Nanobody replacements against a KTSC domain-containing protein

A surface made of proline- and glycine-rich loops, an exposed leucine and scattered charged groups poses an awkward chemical problem. A binder has to cover the nonpolar parts without stranding the polar ones, all while holding its own loops in shape. Here the surface belonged to a KTSC domain-containing protein from Alphaproteobacteria, and the binder was a 115-residue nanobody. All structures and binding outcomes described here were computed, and none was measured.

Target sequence, possibly one domain of the protein: MRRLAILIAALVLSGEASAIERYQSSSMSCARVQAALNDGQAILRYPAPGNPSLVLFDRYVRDRTFCSSSQRAELRSVPAADTLNCRVRKCIRASGSGR

Starting nanobody: EVQLVESGGGLVQTGDSLRLSCAASGSISSFDEIAWFRQAPGKQRELVARVSSSGSTYYADFAKVRFTISRDTAKQTVYLQMSSLRPEDTAVYYCAVRRGFKGYWGQGTQVTVSS

The predicted pose of the binder on its target:
């Protein structure tokens, strides 16, 4: 009974977490990157333009509905396997209150 | 408007060297990245090499030893020097540039390496 209770508690905790999938965009076609974002959001990782030994990553979104009310979805580019400029969207501050 | 024109492709033999050129209609120093991609028949297009505005370079694993990307800002031209060519290097080679989130492509030049 104690093992079953632990397993039930673990399932409840994992069920409340929102998992964000992580992708290496530079190893994927742009079509696959955009398909991954059609699920709503993802973390995209890629070598930094200008410094390929540095890995950048950030959260990207399908559209504005995945941003907070104080944000907008701005077009950005990430490297993909088949293009320098895979078009994606990132939430940014809608007006000049923040750093 | 950015125009890119590749040249220097052709039919060569295994072991040969070949230099591809990409002439740009504007200042190549204004681009954030400049790159060569290639696409073999029936395959996904793949990066060969790129160079940033700061001069940092990146090469695909298959290109690291045999290929060199370079720029000539006086001629507004980007080069891909290819050596020790192999039949698997047969592809259409594309010049590509990025300025901000916008990307531009040339029409491609065919490289065919016979055994």
């Amino acid at each position: 009974m104690r093992r079953l209770a632990i397993l039930i508690a673990a399932l409840v905790l994992s069920g409340e977490a929102s998992a964000i999938e992580r992708y290496q965009s530079s190893s994927m076609s742009c079509a696959r990157v955009q398909a991954a974002l059609n699920d709503g959001q993802a973390i995209l990782r890629y070598p930094a333009p200008g410094n390929p030994s540095l890995v950048l990553f950030d959260r990207y979104v399908r559209d504005r509905t995945f941003c907070s009310s104080s944000q907008r979805a701005e077009l950005r580019s990430v490297p993909a396997a088949d293009t320098l400029n895979c078009r994606v969207r990132k939430c940014i501050r809608a007006s000049g209150s923040g750093r | 408007e950015v125009q890119l024109v590749e040249s220097g492709g052709g039919l060569v033999q295994t072991g040969d060297s070949l230099r591809l050129s990409c002439a740009a209609s504007g200042s190549i120093s204004s681009f954030d990245e400049i790159a060569w991609f290639r696409q073999a028949p029936g395959k996904q297009r793949e990066l060969v090499a790129r160079v940033s505005s700061s001069g940092s370079t990146y090469y695909a694993d298959f290109a690291k030893v045999r290929f060199t990307i370079s720029r000539d800002t006086a001629k507004q031209t980007v080069y891909l020097q290819m050596s020790s060519l192999r039949p698997e290097d047969t592809a259409v080679y594309y010049c590509a540039v990025r300025r901000g989130f916008k990307g531009y492509w040339g029409q491609g030049t065919q490289v065919t390496v016979s055994s």

Numbering runs sequentially along each chain and follows no antibody scheme. In the starting model, the nanobody's E33, A35, F37 and R98 gathered around target L84. Framework residues F37, R45 and W105 covered target D82 and T83, with R45 hydrogen bonding to the D82 backbone, while F101 in CDR3 reached target S77, N85 and R87. Each round made replacements in the baseline, meaning the best design so far, and was compared with it.

Round 1. T57E put a negative charge in CDR2, where the threonine had no steady contact with the target. The variant ranked worse and was set aside. The glutamate only grazed target P52, which offered its charge no partner. The contacts explain little here, though the threonine may have helped shape the nanobody itself.

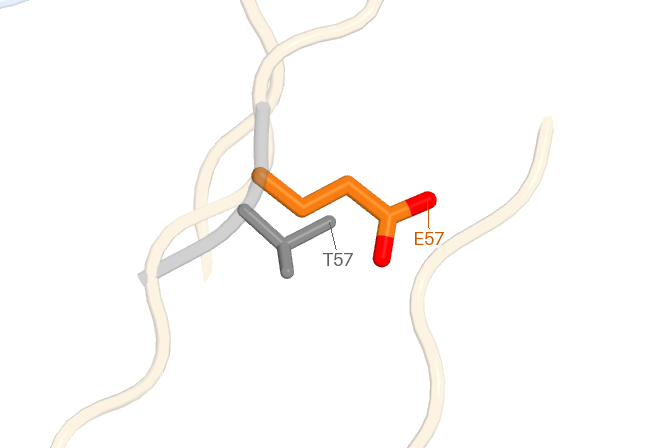
Close-up of T57E, with no target residue near enough to draw; in these close-ups the old side chain is gray, the new one orange and target residues blue. Throughout, dashed lines are the polar contacts of just the one model drawn; the description keeps to bonds found in a majority of the models.

Round 2. R50K/R98Y replaced two arginines: R50 in CDR2 lightly touched target P52 and L84, and R98 in CDR3 lay against target L84 and N85. Predicted affinity decreased sharply, and the baseline stayed. No reliable bound arrangement emerged. Arginine's flexible chain can wrap a leucine in a way that a rigid tyrosine ring may not, but the lysine could also have contributed.

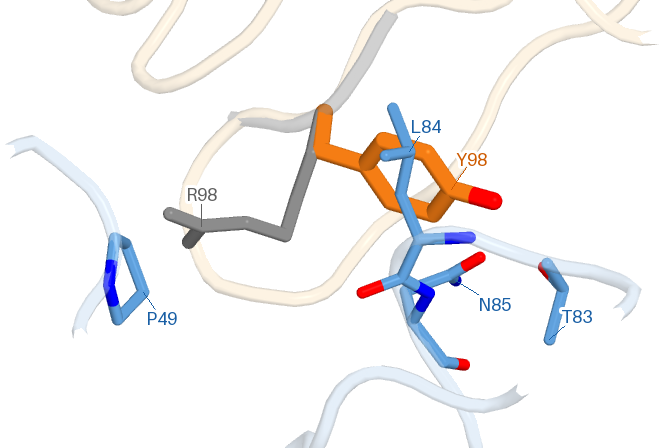
R98Y overlaid on the baseline pose, with target P49, T83, L84 and N85.

Round 3. E33V/R98Y combined the same tyrosine with a valine in CDR1, where E33 rested on target P49 and L84. This design ranked far worse and could not be placed on the target with confidence. Both replacements altered the surroundings of L84. Tyrosine at 98 was common to this round and the previous one, which made it suspect without isolating its effect.

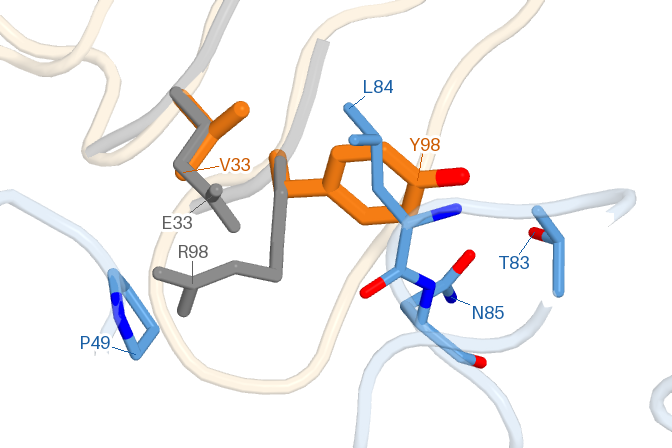
R98Y and E33V overlaid on the baseline pose, with target P49, T83, L84 and N85.

Round 4. S56T/G103T introduced threonines at the edges of the interface, where S56 in CDR2 brushed target G50 and P52, and G103 in CDR3 brushed target N85. The pair ranked worse and was dropped. Its binding geometry was uncertain. Threonine branches close to the backbone and allows fewer conformations than serine or glycine, so either loop may have been strained.

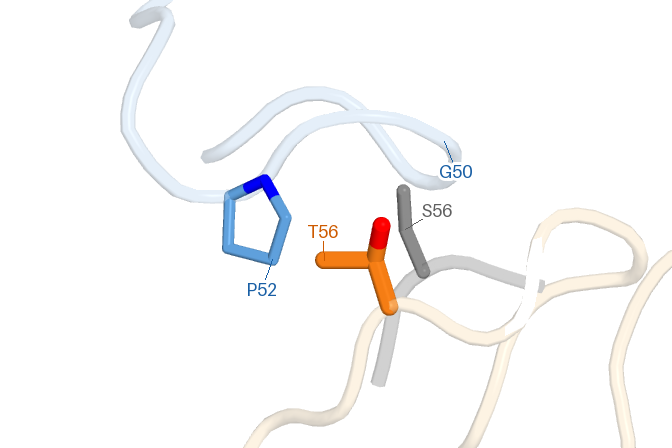
Close-up of S56T with target G50 and P52.

Round 5. Y58L/K102R changed a CDR2 tyrosine with no lasting target contact and a CDR3 lysine that only just reached target N85. A large decrease in predicted affinity followed, leaving the baseline in place. There was no dependable model of the complex to explain it. Arginine kept the positive charge at 102 on a bulkier group, but its effect could not be separated from the leucine's.

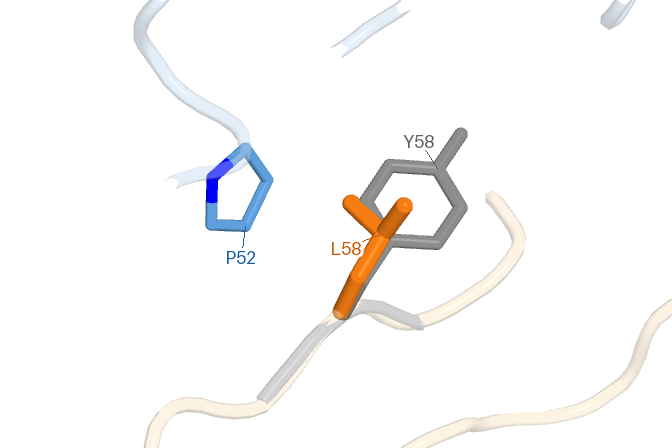
Y58L overlaid on the baseline pose, with target P52.

Round 6. S54Q/T57W enlarged two CDR2 residues, of which S54 skimmed target G50 and T57 made no regular contact. The result ranked far worse, with no convincing pose, and was discarded. As in round 1, loss of the threonine may have disturbed CDR2, although the glutamine was not tested separately.

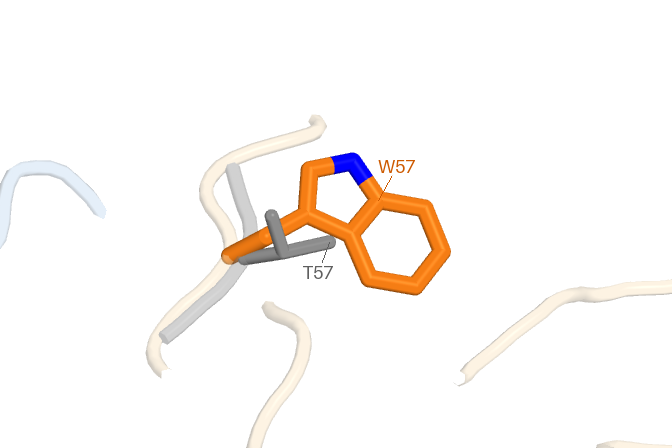
T57W overlaid on the baseline pose, with no target residue near enough to draw.

Round 7. S54A/G103K removed the hydroxyl beside target G50 and gave the glycine near target N85 a long, positive side chain. Predicted affinity decreased steeply, and neither replacement was kept. The model did not settle on a binding mode. Glycine can adopt backbone angles that other residues find costly, and CDR3 may have needed that freedom at 103.

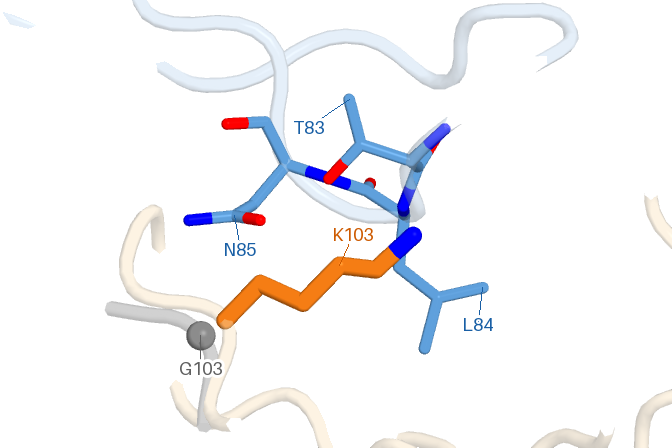
G103K overlaid on the baseline pose, with target T83, L84 and N85.

Round 8. E33D/G103P shortened the acidic side chain lying on target P49 and L84 and put a proline in place of the glycine near target N85. The variant ranked far below the baseline and gave no trustworthy pose. Aspartate keeps the charge but offers less carbon surface to a leucine, while proline restricts the backbone and removes its hydrogen-bond donor. Either could have accounted for the loss.

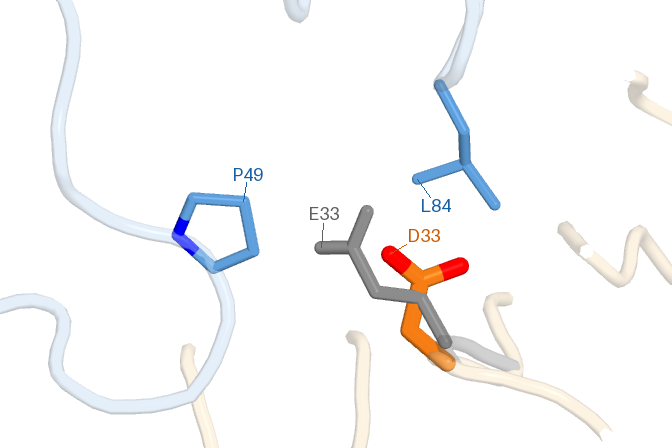
E33D overlaid on the baseline pose, with target P49 and L84.

Round 9. S56A/F101N trimmed the serine near target G50 and P52 and replaced the phenylalanine that lay on target R87 and formed backbone hydrogen bonds with target S77 and N85. This pair ranked far worse and was rejected. Its position on the target was unresolved. A small polar amide at 101 plausibly gave up useful nonpolar packing, though the pairing left the cause open.

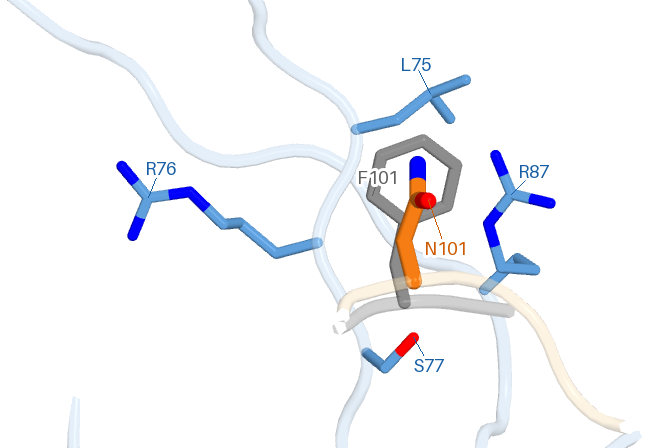
F101N overlaid on the baseline pose, with target L75, R76, S77 and R87.

Round 10. S56R/V97S lengthened the CDR2 residue bordering target G50 and P52 and made a polar residue of the CDR3 valine that grazed target L84. Predicted affinity decreased, so the starting design remained the baseline. R56 made only glancing contact with target G50 and N51, and S97 still just touched L84. The arginine apparently gained little from its length, and serine was probably a poorer neighbor for leucine than valine had been.

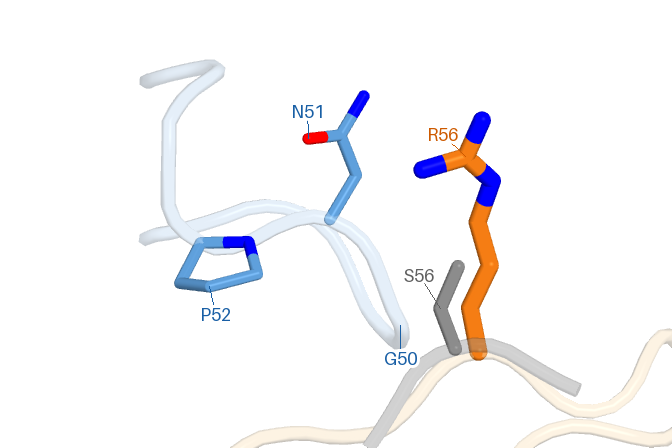
Close-up of S56R with target G50, N51 and P52.

Round 11. F101I exchanged the aromatic ring resting on target R87 for a branched aliphatic group, at the position whose backbone bonded to target S77 and N85. It ranked better and became the baseline. I101 packed along the target strand formed by L75, R76 and S77 and kept the backbone hydrogen bond to N85, although the bond to S77 and the packing on R87 were no longer seen. Because it came alone, this replacement earned the credit. Isoleucine favors extended backbones and probably fitted the strand better than the flat ring, while supplying nonpolar surface that the asparagine of round 9 lacked.

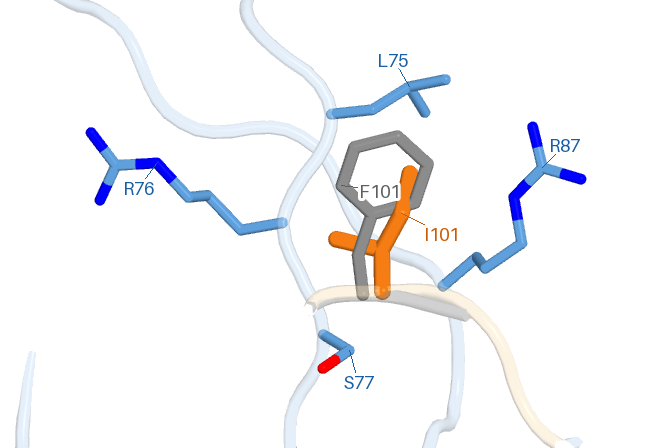
Close-up of F101I with target L75, R76, S77 and R87.

Round 12. E33L/V97W added hydrophobic bulk near target L84, which E33 lay against, along with target P49, and which V97 touched lightly. The design ranked far worse than the I101 baseline and was not retained. No credible complex was obtained. Tryptophan may have crowded the space around L84, or the glutamate may have had a polar role that leucine could not fill.

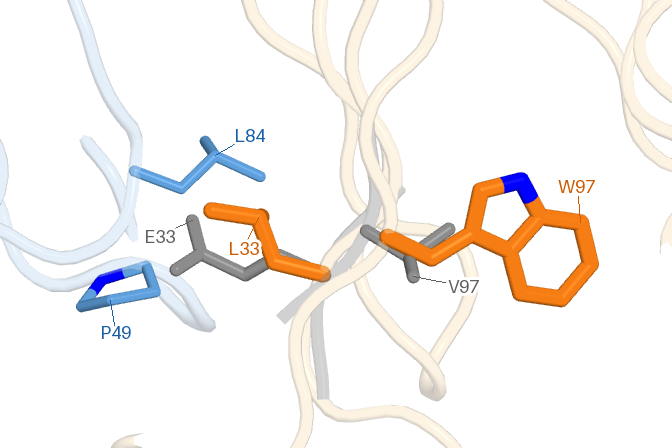
E33L and V97W overlaid on the baseline pose, with target P49 and L84.

Round 13. E33W/G103Q placed a large ring at the position contacting target P49 and L84, and an amide at the glycine beside target N85. Predicted affinity decreased greatly, the pose was uncertain, and the baseline held. Every variant altering 33 or 103 had lost ground, suggesting narrow tolerances, though neither position had been changed alone.

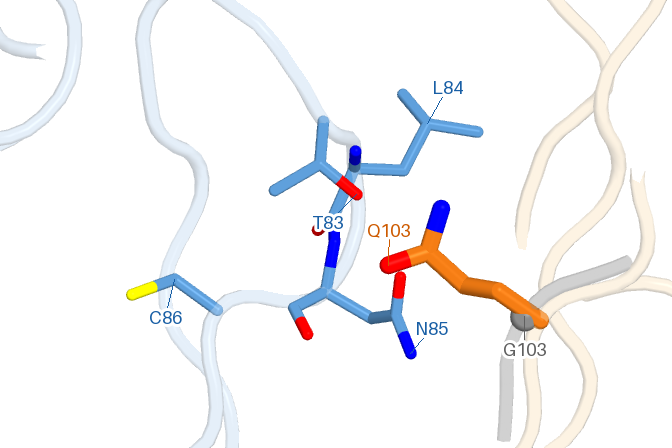
G103Q overlaid on the baseline pose, with target T83, L84, N85 and C86.

Round 14. T57V swapped a hydroxyl for a methyl group on a residue that, in this baseline, just brushed target P52. The variant ranked far worse and was abandoned, with no well-defined pose. So light a contact does not explain so large a loss. Valine is nearly the same shape as threonine, which suggests that the hydroxyl helped organize CDR2. That reading also fits the glutamate and tryptophan variants.

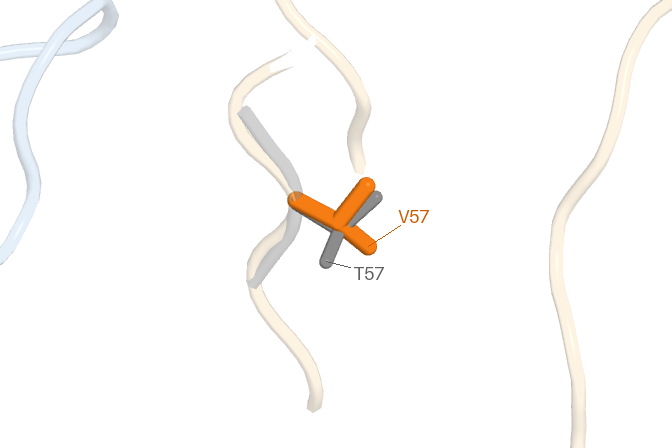
T57V overlaid on the baseline pose, with no target residue near enough to draw.

Round 15. Y58M/K102D replaced the tyrosine that had no stable target contact and reversed the charge of the lysine grazing target N85. Predicted affinity increased, and both replacements joined I101 in the baseline. M58 settled against target P47 and P52, D102 formed a salt bridge with target R87, and the nanobody's S54 gained a hydrogen bond to the backbone of target G50. Flexible, unbranched methionine may have reached the prolines more easily than tyrosine or leucine. Aspartate complemented R87, which lysine or arginine would tend to repel. Both were plausible gains, but their shares remained unknown.

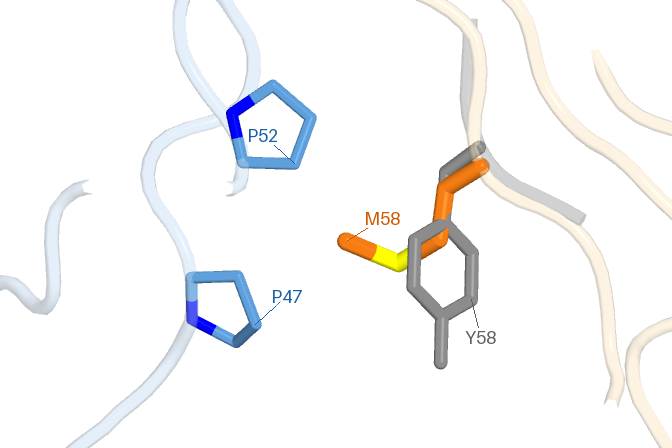
Close-up of Y58M with target P47 and P52.

Round 16. E33A/S52F cut back the glutamate on target P49 and L84 and put a ring on the CDR2 serine that skimmed target P49 and G50. This combination ranked far worse and was passed over. It could not be positioned reliably. Alanine would have removed much of the cover that E33 gave L84, so the round said little about phenylalanine at 52 by itself.

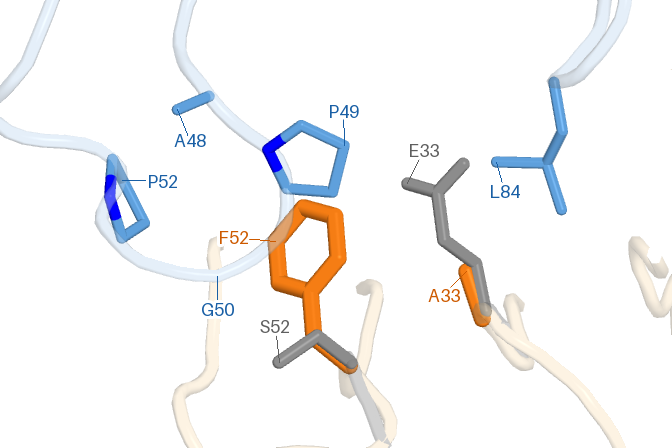
S52F and E33A overlaid on the baseline pose, with target A48, P49, G50, P52 and L84.

Round 17. S52R/R98S added an arginine near target P49 and G50 and removed the one lying on target L84 and N85. The predicted affinity decreased by a wide margin, and the baseline was unchanged. The bound geometry was again doubtful. Together with the tyrosine variants, this suggested that R98 was hard to replace, though a charge beside the target's proline loop may also have been unfavorable.

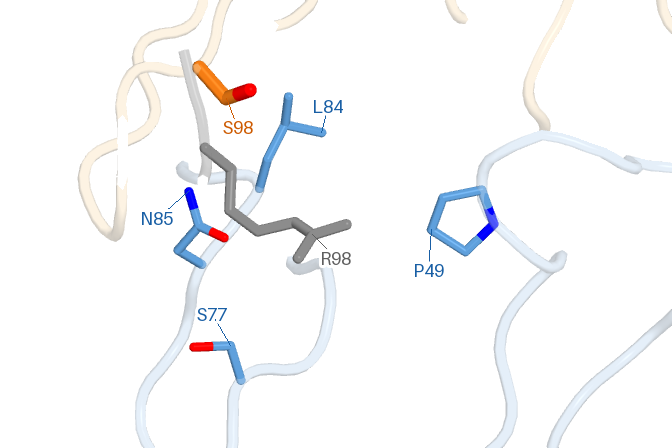
Close-up of R98S with target P49, S77, L84 and N85.

Round 18. S52W/S56A changed two CDR2 serines. S52 lightly touched target P49 and G50, while S56 by then hydrogen bonded to the G50 backbone and rested on target P52. The pair ranked better and was carried forward. W52 spread over target P49, G50 and P52, and A56 packed against G50 without the hydrogen bond. Elsewhere, I101 gained packing on target R87, and E33 lost its packing on target P49. Aromatic faces pair well with proline rings and exposed glycine backbone, so tryptophan probably supplied much of the gain, perhaps with alanine leaving it room. Neither was isolated, but the result made S56A a less likely culprit in round 9.

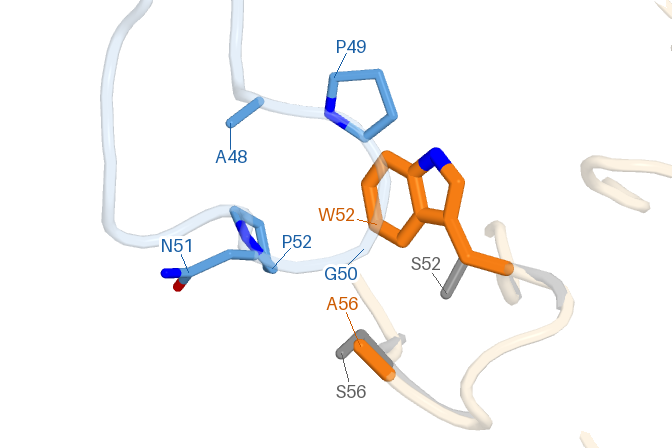
Close-up of S52W and S56A with target A48, P49, G50, N51 and P52.

Round 19. S54R/G100T enlarged two peripheral residues, with S54 now only brushing target G50 and G100 in CDR3 brushing target S77. Predicted affinity was essentially unchanged, and the baseline was kept. R54 found no consistent contact, and T100 touched S77 as lightly as the glycine had. The added atoms seemingly lay outside the working interface.

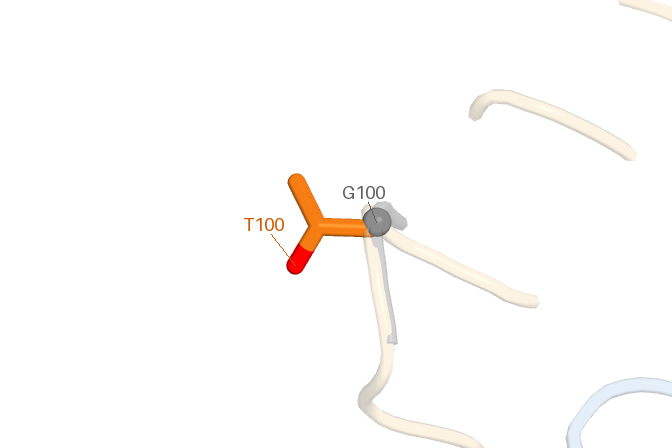
Close-up of G100T, with no target residue near enough to draw.

The best design was the one from round 18, carrying S52W/A56 in CDR2 together with Y58M/F101I/K102D. It ranked far better than the starting nanobody, and its interface was predicted with confidence.

Final nanobody: EVQLVESGGGLVQTGDSLRLSCAASGSISSFDEIAWFRQAPGKQRELVARVWSSGATMYADFAKVRFTISRDTAKQTVYLQMSSLRPEDTAVYYCAVRRGIDGYWGQGTQVTVSS

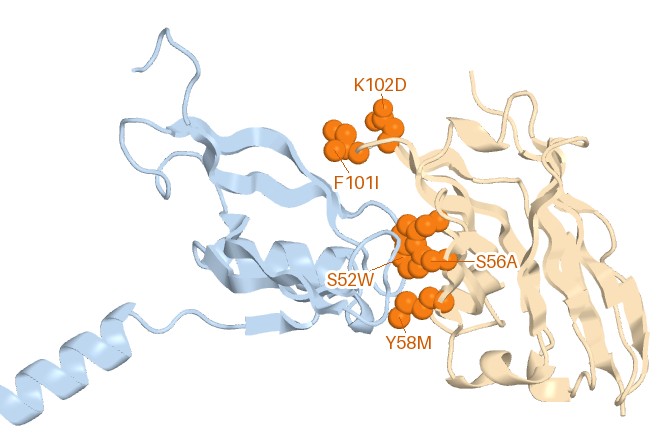
The whole final complex, with the target in pale blue, the nanobody in pale orange and side chains that differ from the start as orange spheres.

The predictions favored keeping the original grip on the target loop from A81 to N85. The nanobody's E33, A35, F37 and R98 enclosed target L84, while F37, R45 and W105 covered target D82 and T83. Hydrogen bonds ran from R45 to the D82 backbone and between the backbones of nanobody L47 and target A81.

On either side of that grip, the models favored matched surfaces. The target's P47, P49, G50 and P52 suited a broad aromatic residue at binder position 52, a small one at 56 and a flexible nonpolar one at 58. The target's L75 to S77 strand suited isoleucine at 101, whose backbone bonded to target N85 and R87 in the final model, and R87 suited an acidic partner at 102.

The predictions argued against replacing T57, even with a residue of similar shape. They also discouraged changing E33, V97, R98 or G103, or making 101 small and polar, although that evidence came only from paired replacements. Extra bulk at 54 and 100 brought no predicted benefit.